Substitutions in a nanobody directed against CheD

The target was the probable chemoreceptor glutamine deamidase CheD, from bacteria.

Target sequence: MKVYLHPGQFRVSSEPAAVTTILGSCVAVCLWDPLLKVGGINHYLLPHWAGGVAASFRYGNVAVQCLIESLLSLGCVKERLVAKLFGGACVIEAFKEGENHLGMKNVGVARRLLEEAGIGIIGEDVGGRYGRKLIFQTDDGVVWVKSL

Starting nanobody, numbered sequentially along the chain: EVQLLESGGGEVQPGGSLRLSCAASGFTVSNALMSWYRQAPGKQREWVSTILGESEAQYAESVKGRFTISRDNAKNTLYLQMSSLRAEDTAVYYCAKPRPVTGTVDVDLETFLYWGQGTLVTVKP

Predicted starting complex, target first:
């Protein structure tokens, strides 16, 4: 089936899907269990929920942790999960490309939480100045990426 | 099945301390996102603290510096250490954990939490 993923959403299902999302400074984390052929993907906008507002999947610390936990509930095994990361661009202000912009802060949160969970990152296309359109195939773990 | 059982509430004088416990079963507490909420009489339930990952902790402004969230992975238990307690901290305290959900998810975290039964904390005037 085909699914479009909006910012602040994540998708986890045993049902195979081609999931499309468009990224600027936002990050998508794609997780996949190669034995079960089950995957999930998020799309978060901001790196840290630090209180003061309701927690949601717009925040990377919440979104990455909940994505992992939802895959485990489908029978995925944390030690088998592999990750691919995408996004984190600085699309409007090229002179701010590099460290510490919002896009790379979003990437950093994913790297930290995946490392803490023991989940290996096997591919990434992050940073830079241009947005990305990606399609994640949840059954075989393949991600197609186009620069915008 | 997920179960959350709070304990450790009671009556305390202003400035006192309590440690709340939340015994968890049906999932592993390690790295899990878990939260404490509270509800004072006649008020809406409010967020107090969240832990996730190895040790990332977040606190409501009203409790920063006075409350500490932690967990003991060997006991599969979440804690809230409360100190410098005030009358405004009087409430039923709830342990909470997000339900694992499937499909496309886009709602606030609070709409799909497992909750415990709560434990009452009373700070005497």
């Amino acid at each position: 089936m085909k699914v479009y993923l909006h910012p602040g959403q994540f998708r986890v299902s045993s049902e195979p899907a081609a999931v499309t999302t468009i990224l600027g400074s936002c990050v998508a984390v794609c997780l996949w269990d190669p034995l079960l052929k089950v995957g999930g993907i998020n799309h978060y906008l901001l790196p840290h929920w630090a209180g003061g507002v309701a927690a949601s999947f717009r925040y990377g610390n919440v979104a990455v942790q909940c994505l992992i936990e939802s895959l485990l509930s489908l029978g995925c095994v944390k030690e088998r999960l592999v990750a691919k990361l995408f996004g984190g661009a600085c699309v409007i202000e090229a002179f701010k490309e590099g460290e510490n912009h919002l896009g790379m802060k979003n990437v950093g949160v994913a790297r930290r939480l995946l490392e803490e969970a023991g989940i290996g990152i096997i591919g990434e296309d992050v940073g830079g100045r241009y947005g990305r359109k990606l399609i994640f195939q949840t059954d075989d773990g393949v991600v197609w990426v186009k620069s915008l | 099945e997920v179960q959350l059982l709070e304990s450790g509430g009671g009556e305390v004088q202003p400035g006192g301390s309590l440690r709340l416990s939340c015994a968890a079963s049906g999932f592993t507490v390690s790295n899990a996102l878990m939260s404490w909420y509270r509800q004072a009489p006649g008020k809406q339930r409010e967020w107090v603290s969240t832990i996730l990952g190895e040790s990332e902790a977040q606190y409501a402004e009203s409790v920063k510096g006075r409350f500490t969230i932690s967990r003991d992975n060997a006991k599969n238990t979440l804690y809230l250490q409360m100190s410098s307690l005030r009358a405004e901290d009087t409430a039923v305290y709830y342990c909470a954990k997000p339900r694992p959900v499937t499909g496309t998810v886009d709602v606030d975290l609070e709409t799909f939490l497992y909750w415990g039964q709560g434990t009452l904390v009373t700070v005497k005037p």

All structures and changes in binding were predicted, not measured.

1. The change was Gly53Ser+Asp106Glu, and the predicted effect was a tighter hold on the target. In CDR2, Gly53 had only grazed the target, whereas Ser53 hydrogen-bonded to its Glu116. In CDR3, Glu106 lost the aspartate's hydrogen bond to target Gln9 but lay against Gly8 and Gln9. A hydroxyl suits a carboxylate partner, although neither substitution could be credited alone. This design became the template, the basis for subsequent substitutions.

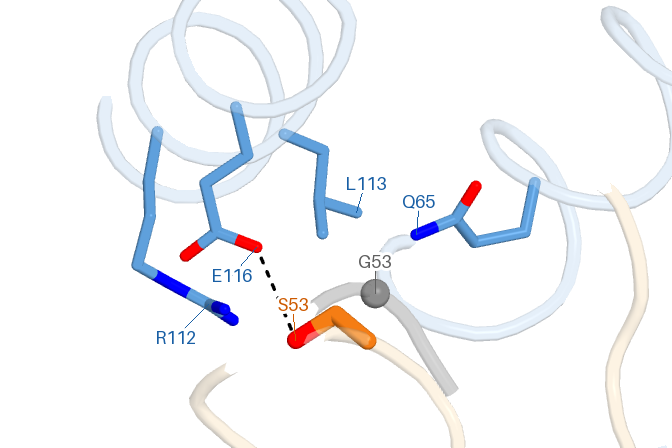
Gly53Ser, with the old residue in gray, the new in orange, and target Gln65, Arg112, Leu113 and Glu116 in blue. The close-ups each come from a single predicted structure, whose polar contacts are dashed; the text goes by what most predictions agree on, which may be fewer bonds.

2. The binder carrying Glu54Asn fell far short of the template in predicted binding. Both side chains made only marginal contact with target Glu116, so removing a negative charge might have seemed harmless. Binder Asn31 and Leu52 lost hydrogen bonds to target Lys78 and Gln65, respectively, but the local contacts did not explain so large a decline.

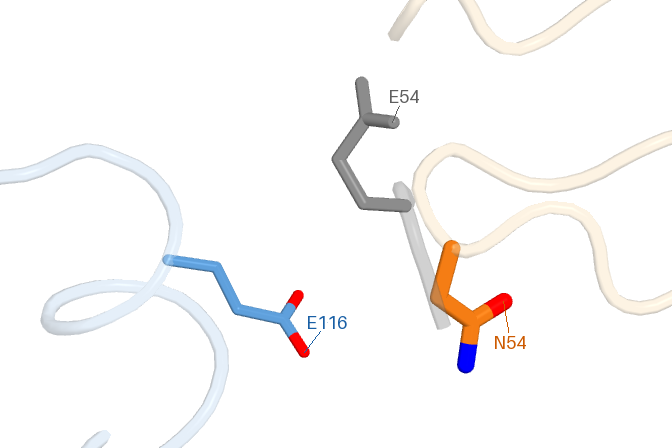
Glu54Asn beside target Glu116.

3. The Val101Leu variant was predicted to bind better. This CDR3 residue kept its backbone hydrogen bond to target Ser70 but lost the valine's packing against Phe10 and Phe57, while neighbouring binder Thr102 gained contact with target Val12. These shifts offered no clear reason for the improvement. Leu101 entered the template.

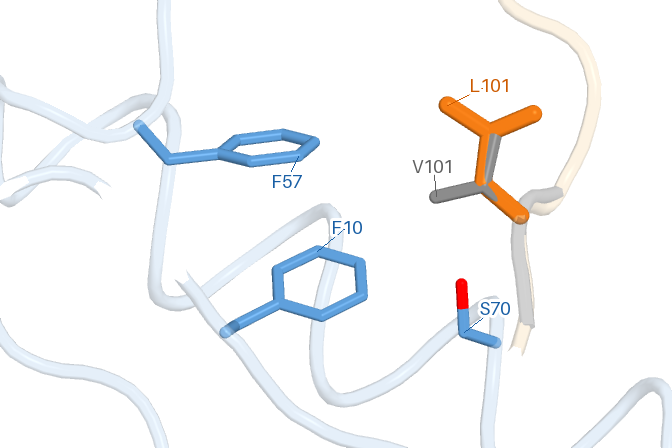
Val101Leu with target Phe10, Phe57 and Ser70.

4. Asn31Val+Glu54Gly yielded a binder expected to grip less firmly than the template. In CDR1, Asn31 had rested on target Leu72 and hydrogen-bonded to Lys78. Valine, lacking a polar side chain, made only a backbone hydrogen bond to target Gln65, and binder Leu33 lost its packing on Gln65 and Cys66. Gly54 remained peripheral, yet either substitution could have been responsible.

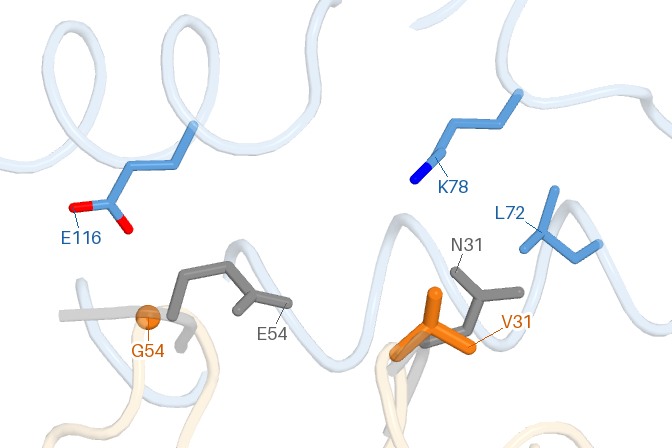
Asn31Val+Glu54Gly with target Leu72, Lys78 and Glu116.

5. With Ser55Gly+Thr104Glu, the modelled interaction was severely undermined. Ser55 had hydrogen-bonded to target Glu116, and Thr104 to target Arg11. The variant could not be placed reliably on the target, so its contacts were unknown. Glutamate might in principle pair with arginine, but both hydroxyls were removed together, and their contributions could not be separated.

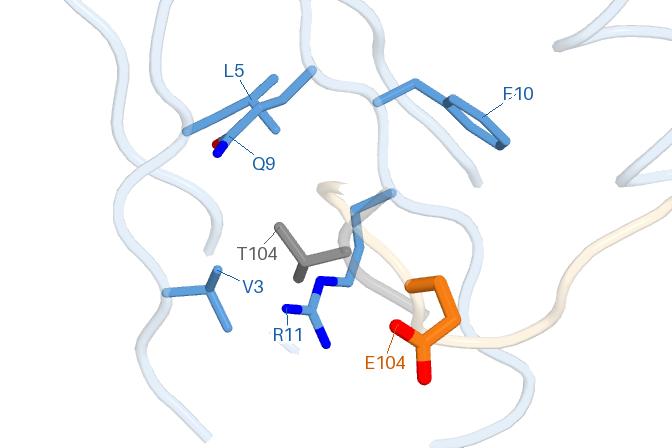
Thr104Glu with target Val3, Leu5, Gln9, Phe10 and Arg11.

6. The substitution was Thr104Tyr, and the computed hold was far looser. The threonine's hydrogen bond to target Arg11 gave way to glancing contact with Phe10 and Arg11. Adjacent binder Val105 also lost its packing and backbone hydrogen bond with target Phe10. The bulky ring probably disturbed the pairing of CDR3 with this target strand.

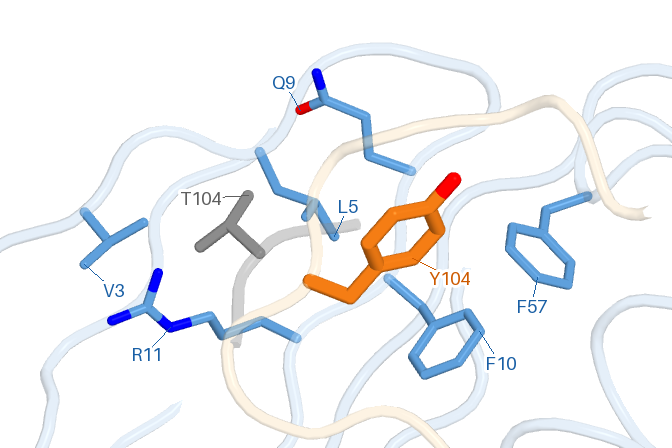
Thr104Tyr with target residues including Gln9, Phe10 and Arg11.

7. The binder carrying Val107Gly outperformed the template in predicted binding. Valine had packed against target Phe57, whereas glycine merely skirted the loop from Ala55 to Phe57. Elsewhere, binder Pro98 and Leu101 gained packing on target Cys66 and Phe10, respectively. Glycine's backbone freedom may have let the rest of CDR3 settle more favorably, and the substitution was carried forward.

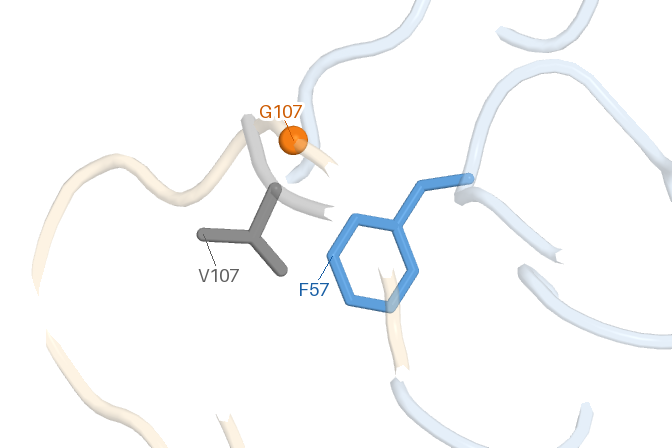
Val107Gly beside target Phe57.

8. The Ala32Ser variant was predicted to bind about as well as the template. Alanine had made no consistent contact, while serine hydrogen-bonded to target Glu69. The new bond may only have repaid the cost of stripping water from the two polar groups. The template kept Ala32.

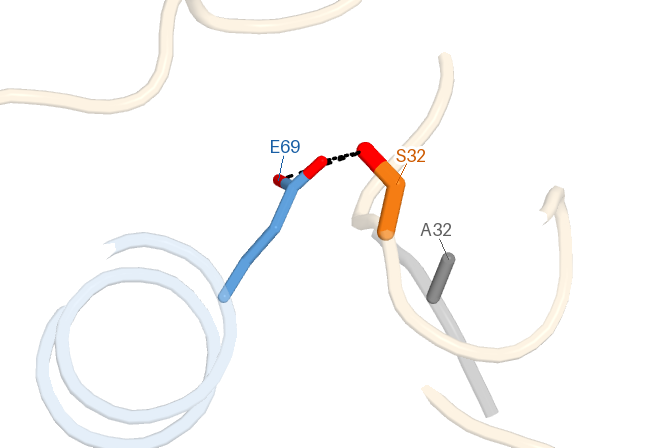
Ala32Ser beside target Glu69.

9. Glu54His+Pro100Thr produced a binder with a much weaker predicted grip. Glu54 had brushed target Glu116 and Pro100 had rested against target Ser73, but neither replacement maintained a contact. Losing proline's rigidity may have loosened CDR3, although replacing Glu54 alone had already proved costly, so the decline could not be assigned to Pro100Thr.

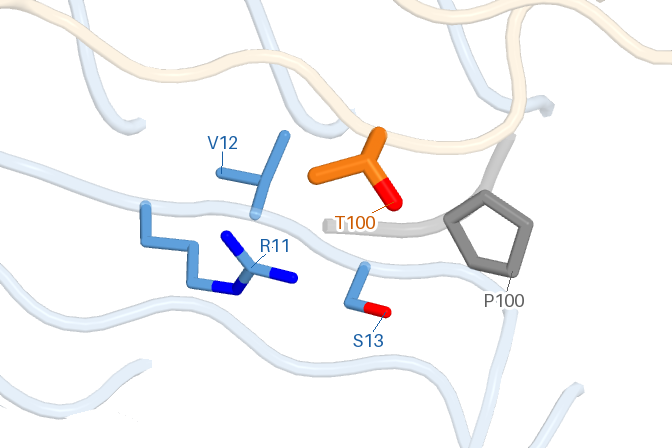
Pro100Thr, with the old binder superposed on the new pose, and target Arg11, Val12 and Ser13.

10. After the reversion Leu101Val, the modelled interaction was essentially undisturbed. Both residues packed against target Phe10 and hydrogen-bonded through the backbone to Ser70. Leucine's earlier advantage thus appeared to depend on context, since with Gly107 in the binder either aliphatic side chain served. Leu101 was retained.

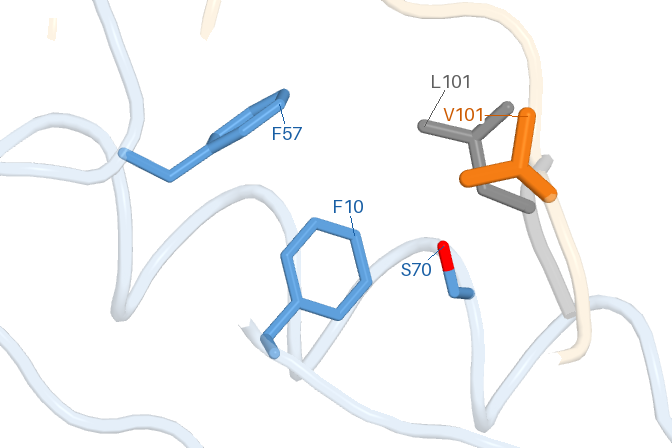
Leu101Val with target Phe10, Phe57 and Ser70.

11. The change was Gly107Ser+Leu109Tyr, and the predicted hold became much looser. Ser107 gained contact with target Gly8 and a backbone hydrogen bond with Phe57. Tyr109 kept the leucine's packing on target Ala55 and Phe57 and reached Cys66, but lost the backbone bond to Ala55. The added contacts may have come at the expense of loop geometry, through either substitution.

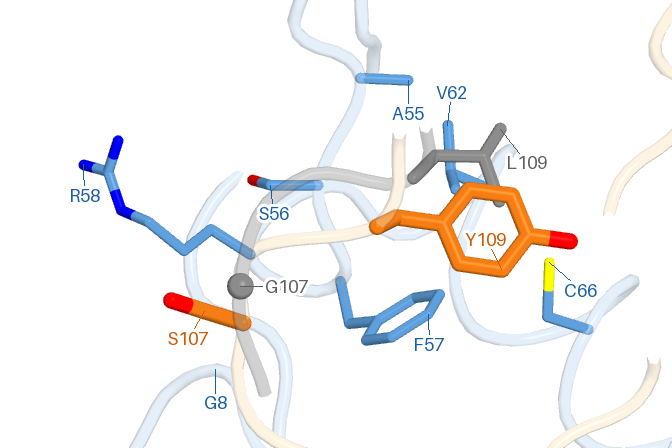
Gly107Ser+Leu109Tyr with target residues including Gly8, Ala55, Phe57 and Cys66.

12. The binder carrying Thr102Val roughly matched the template in computed binding. The two similarly shaped side chains both lay against target Leu74, which suggested that shape mattered more here than the hydroxyl. The template kept Thr102.

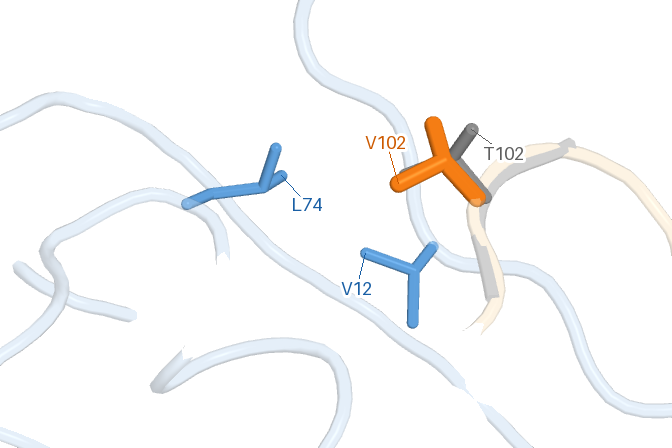
Thr102Val with target Val12 and Leu74.

13. The Gly107Ile variant was predicted to bind far worse. Despite its size, isoleucine engaged target Ala55, Ser56 and Phe57 as faintly as glycine had. Binder Pro98, Leu101 and Phe112 lost their packing on target Cys66, Phe10 and Phe57, respectively. Together with the valine result, this suggested that a β-branched residue here constrained CDR3 unfavorably.

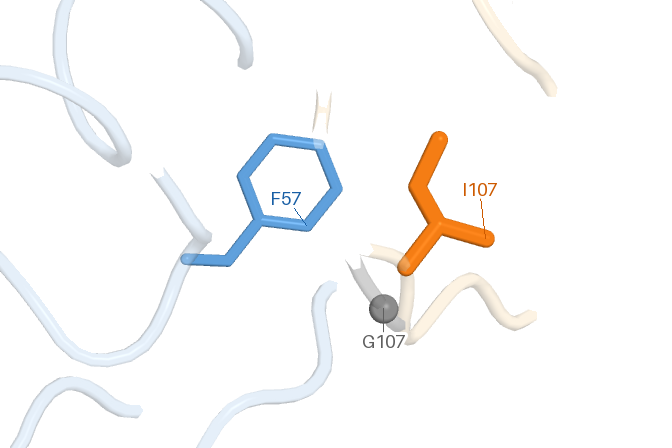
Gly107Ile beside target Phe57.

14. Gly103Pro gave a binder expected to grip far less firmly. The model preserved a backbone hydrogen bond with target Val12 and added packing on Arg11, so the contacts did not account for the loss. Proline restricts the backbone and lacks an amide hydrogen, which may have suited strand pairing poorly.

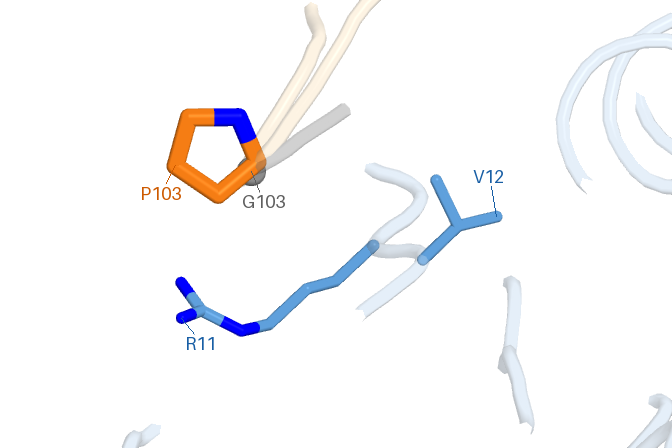
Gly103Pro with target Arg11 and Val12.

15. Owing to Val105Asp, the predicted interaction was weakened. The backbone hydrogen bond with target Phe10 survived, but the valine's packing against Phe10 and Phe57 disappeared. A carboxylate, being costly to remove from water, was probably a poor partner for these aromatic rings.

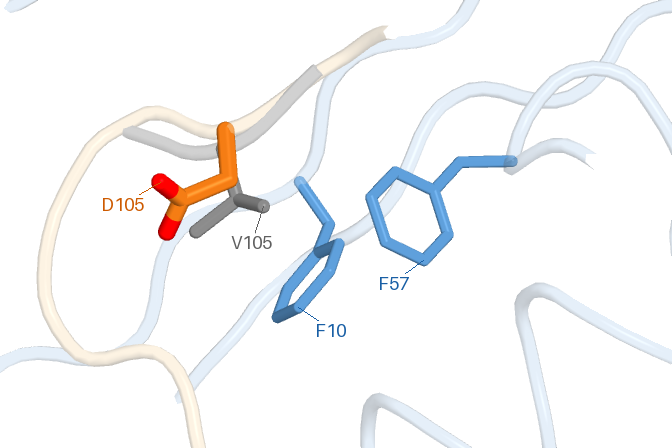
Val105Asp with target Phe10 and Phe57.

16. The substitution was Ser53Lys, and the modelled hold was far looser. Lysine lay against target Glu116 without forming a salt bridge or preserving the serine's hydrogen bond. Its backbone bonded to target Gln65, but binder Leu33 lost packing on Val62 and Gln65, and binder Ser55 lost its bond to target Arg112. A compact hydroxyl apparently fitted better than a long side chain of complementary charge.

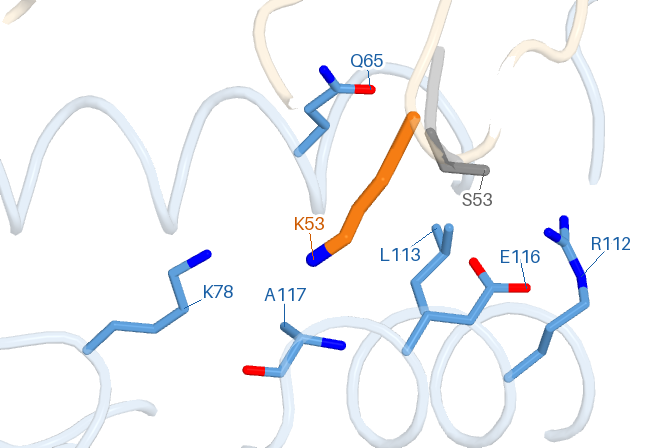
Ser53Lys with target residues including Gln65, Arg112 and Glu116.

The best design was that of trial 7, carrying Gly53Ser+Val101Leu+Asp106Glu+Val107Gly. It had a confidently modelled interface and was predicted to bind far better than the starting nanobody.

Final sequence: EVQLLESGGGEVQPGGSLRLSCAASGFTVSNALMSWYRQAPGKQREWVSTILSESEAQYAESVKGRFTISRDNAKNTLYLQMSSLRAEDTAVYYCAKPRPLTGTVEGDLETFLYWGQGTLVTVKP

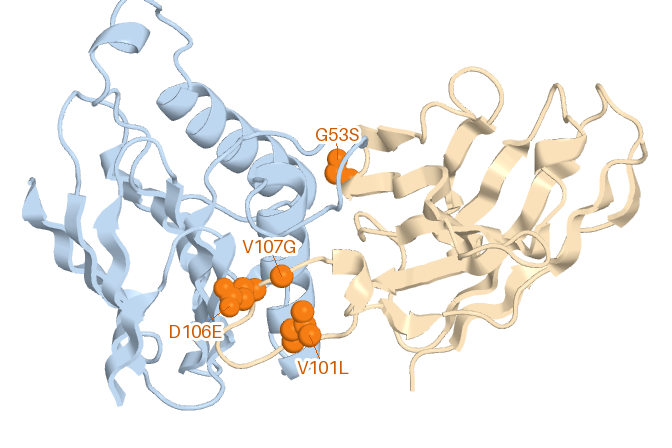
The final complex, with the target in pale blue, the binder in pale orange and the side chains that differ from the start as orange spheres.

Overall, the predictions favored a CDR3 whose backbone paired with the target, through Gly103 with Val12, Val105 with Phe10 and Leu109 with Ala55. Within that binder loop, they preferred glycine at 103 and 107, threonine at 104 beside target Arg11, and a hydrophobic residue at 105 against target Phe10 and Phe57. Leucine or valine served at 101, and threonine or valine at 102. In CDR2, they favored small hydroxyl side chains facing target Glu116, most clearly at 53, and retention of Glu54 for reasons that remained unclear. Binder Trp47, Thr50, Leu52 and Gln58 packed around target Trp49, while binder Glu56 and Lys97 formed salt bridges with target Arg112 and Glu69, respectively, although none of these positions was varied. The predictions argued against lysine at 53, proline at 103, a bulky ring at 104, a negative charge at 105 and β-branching at 107.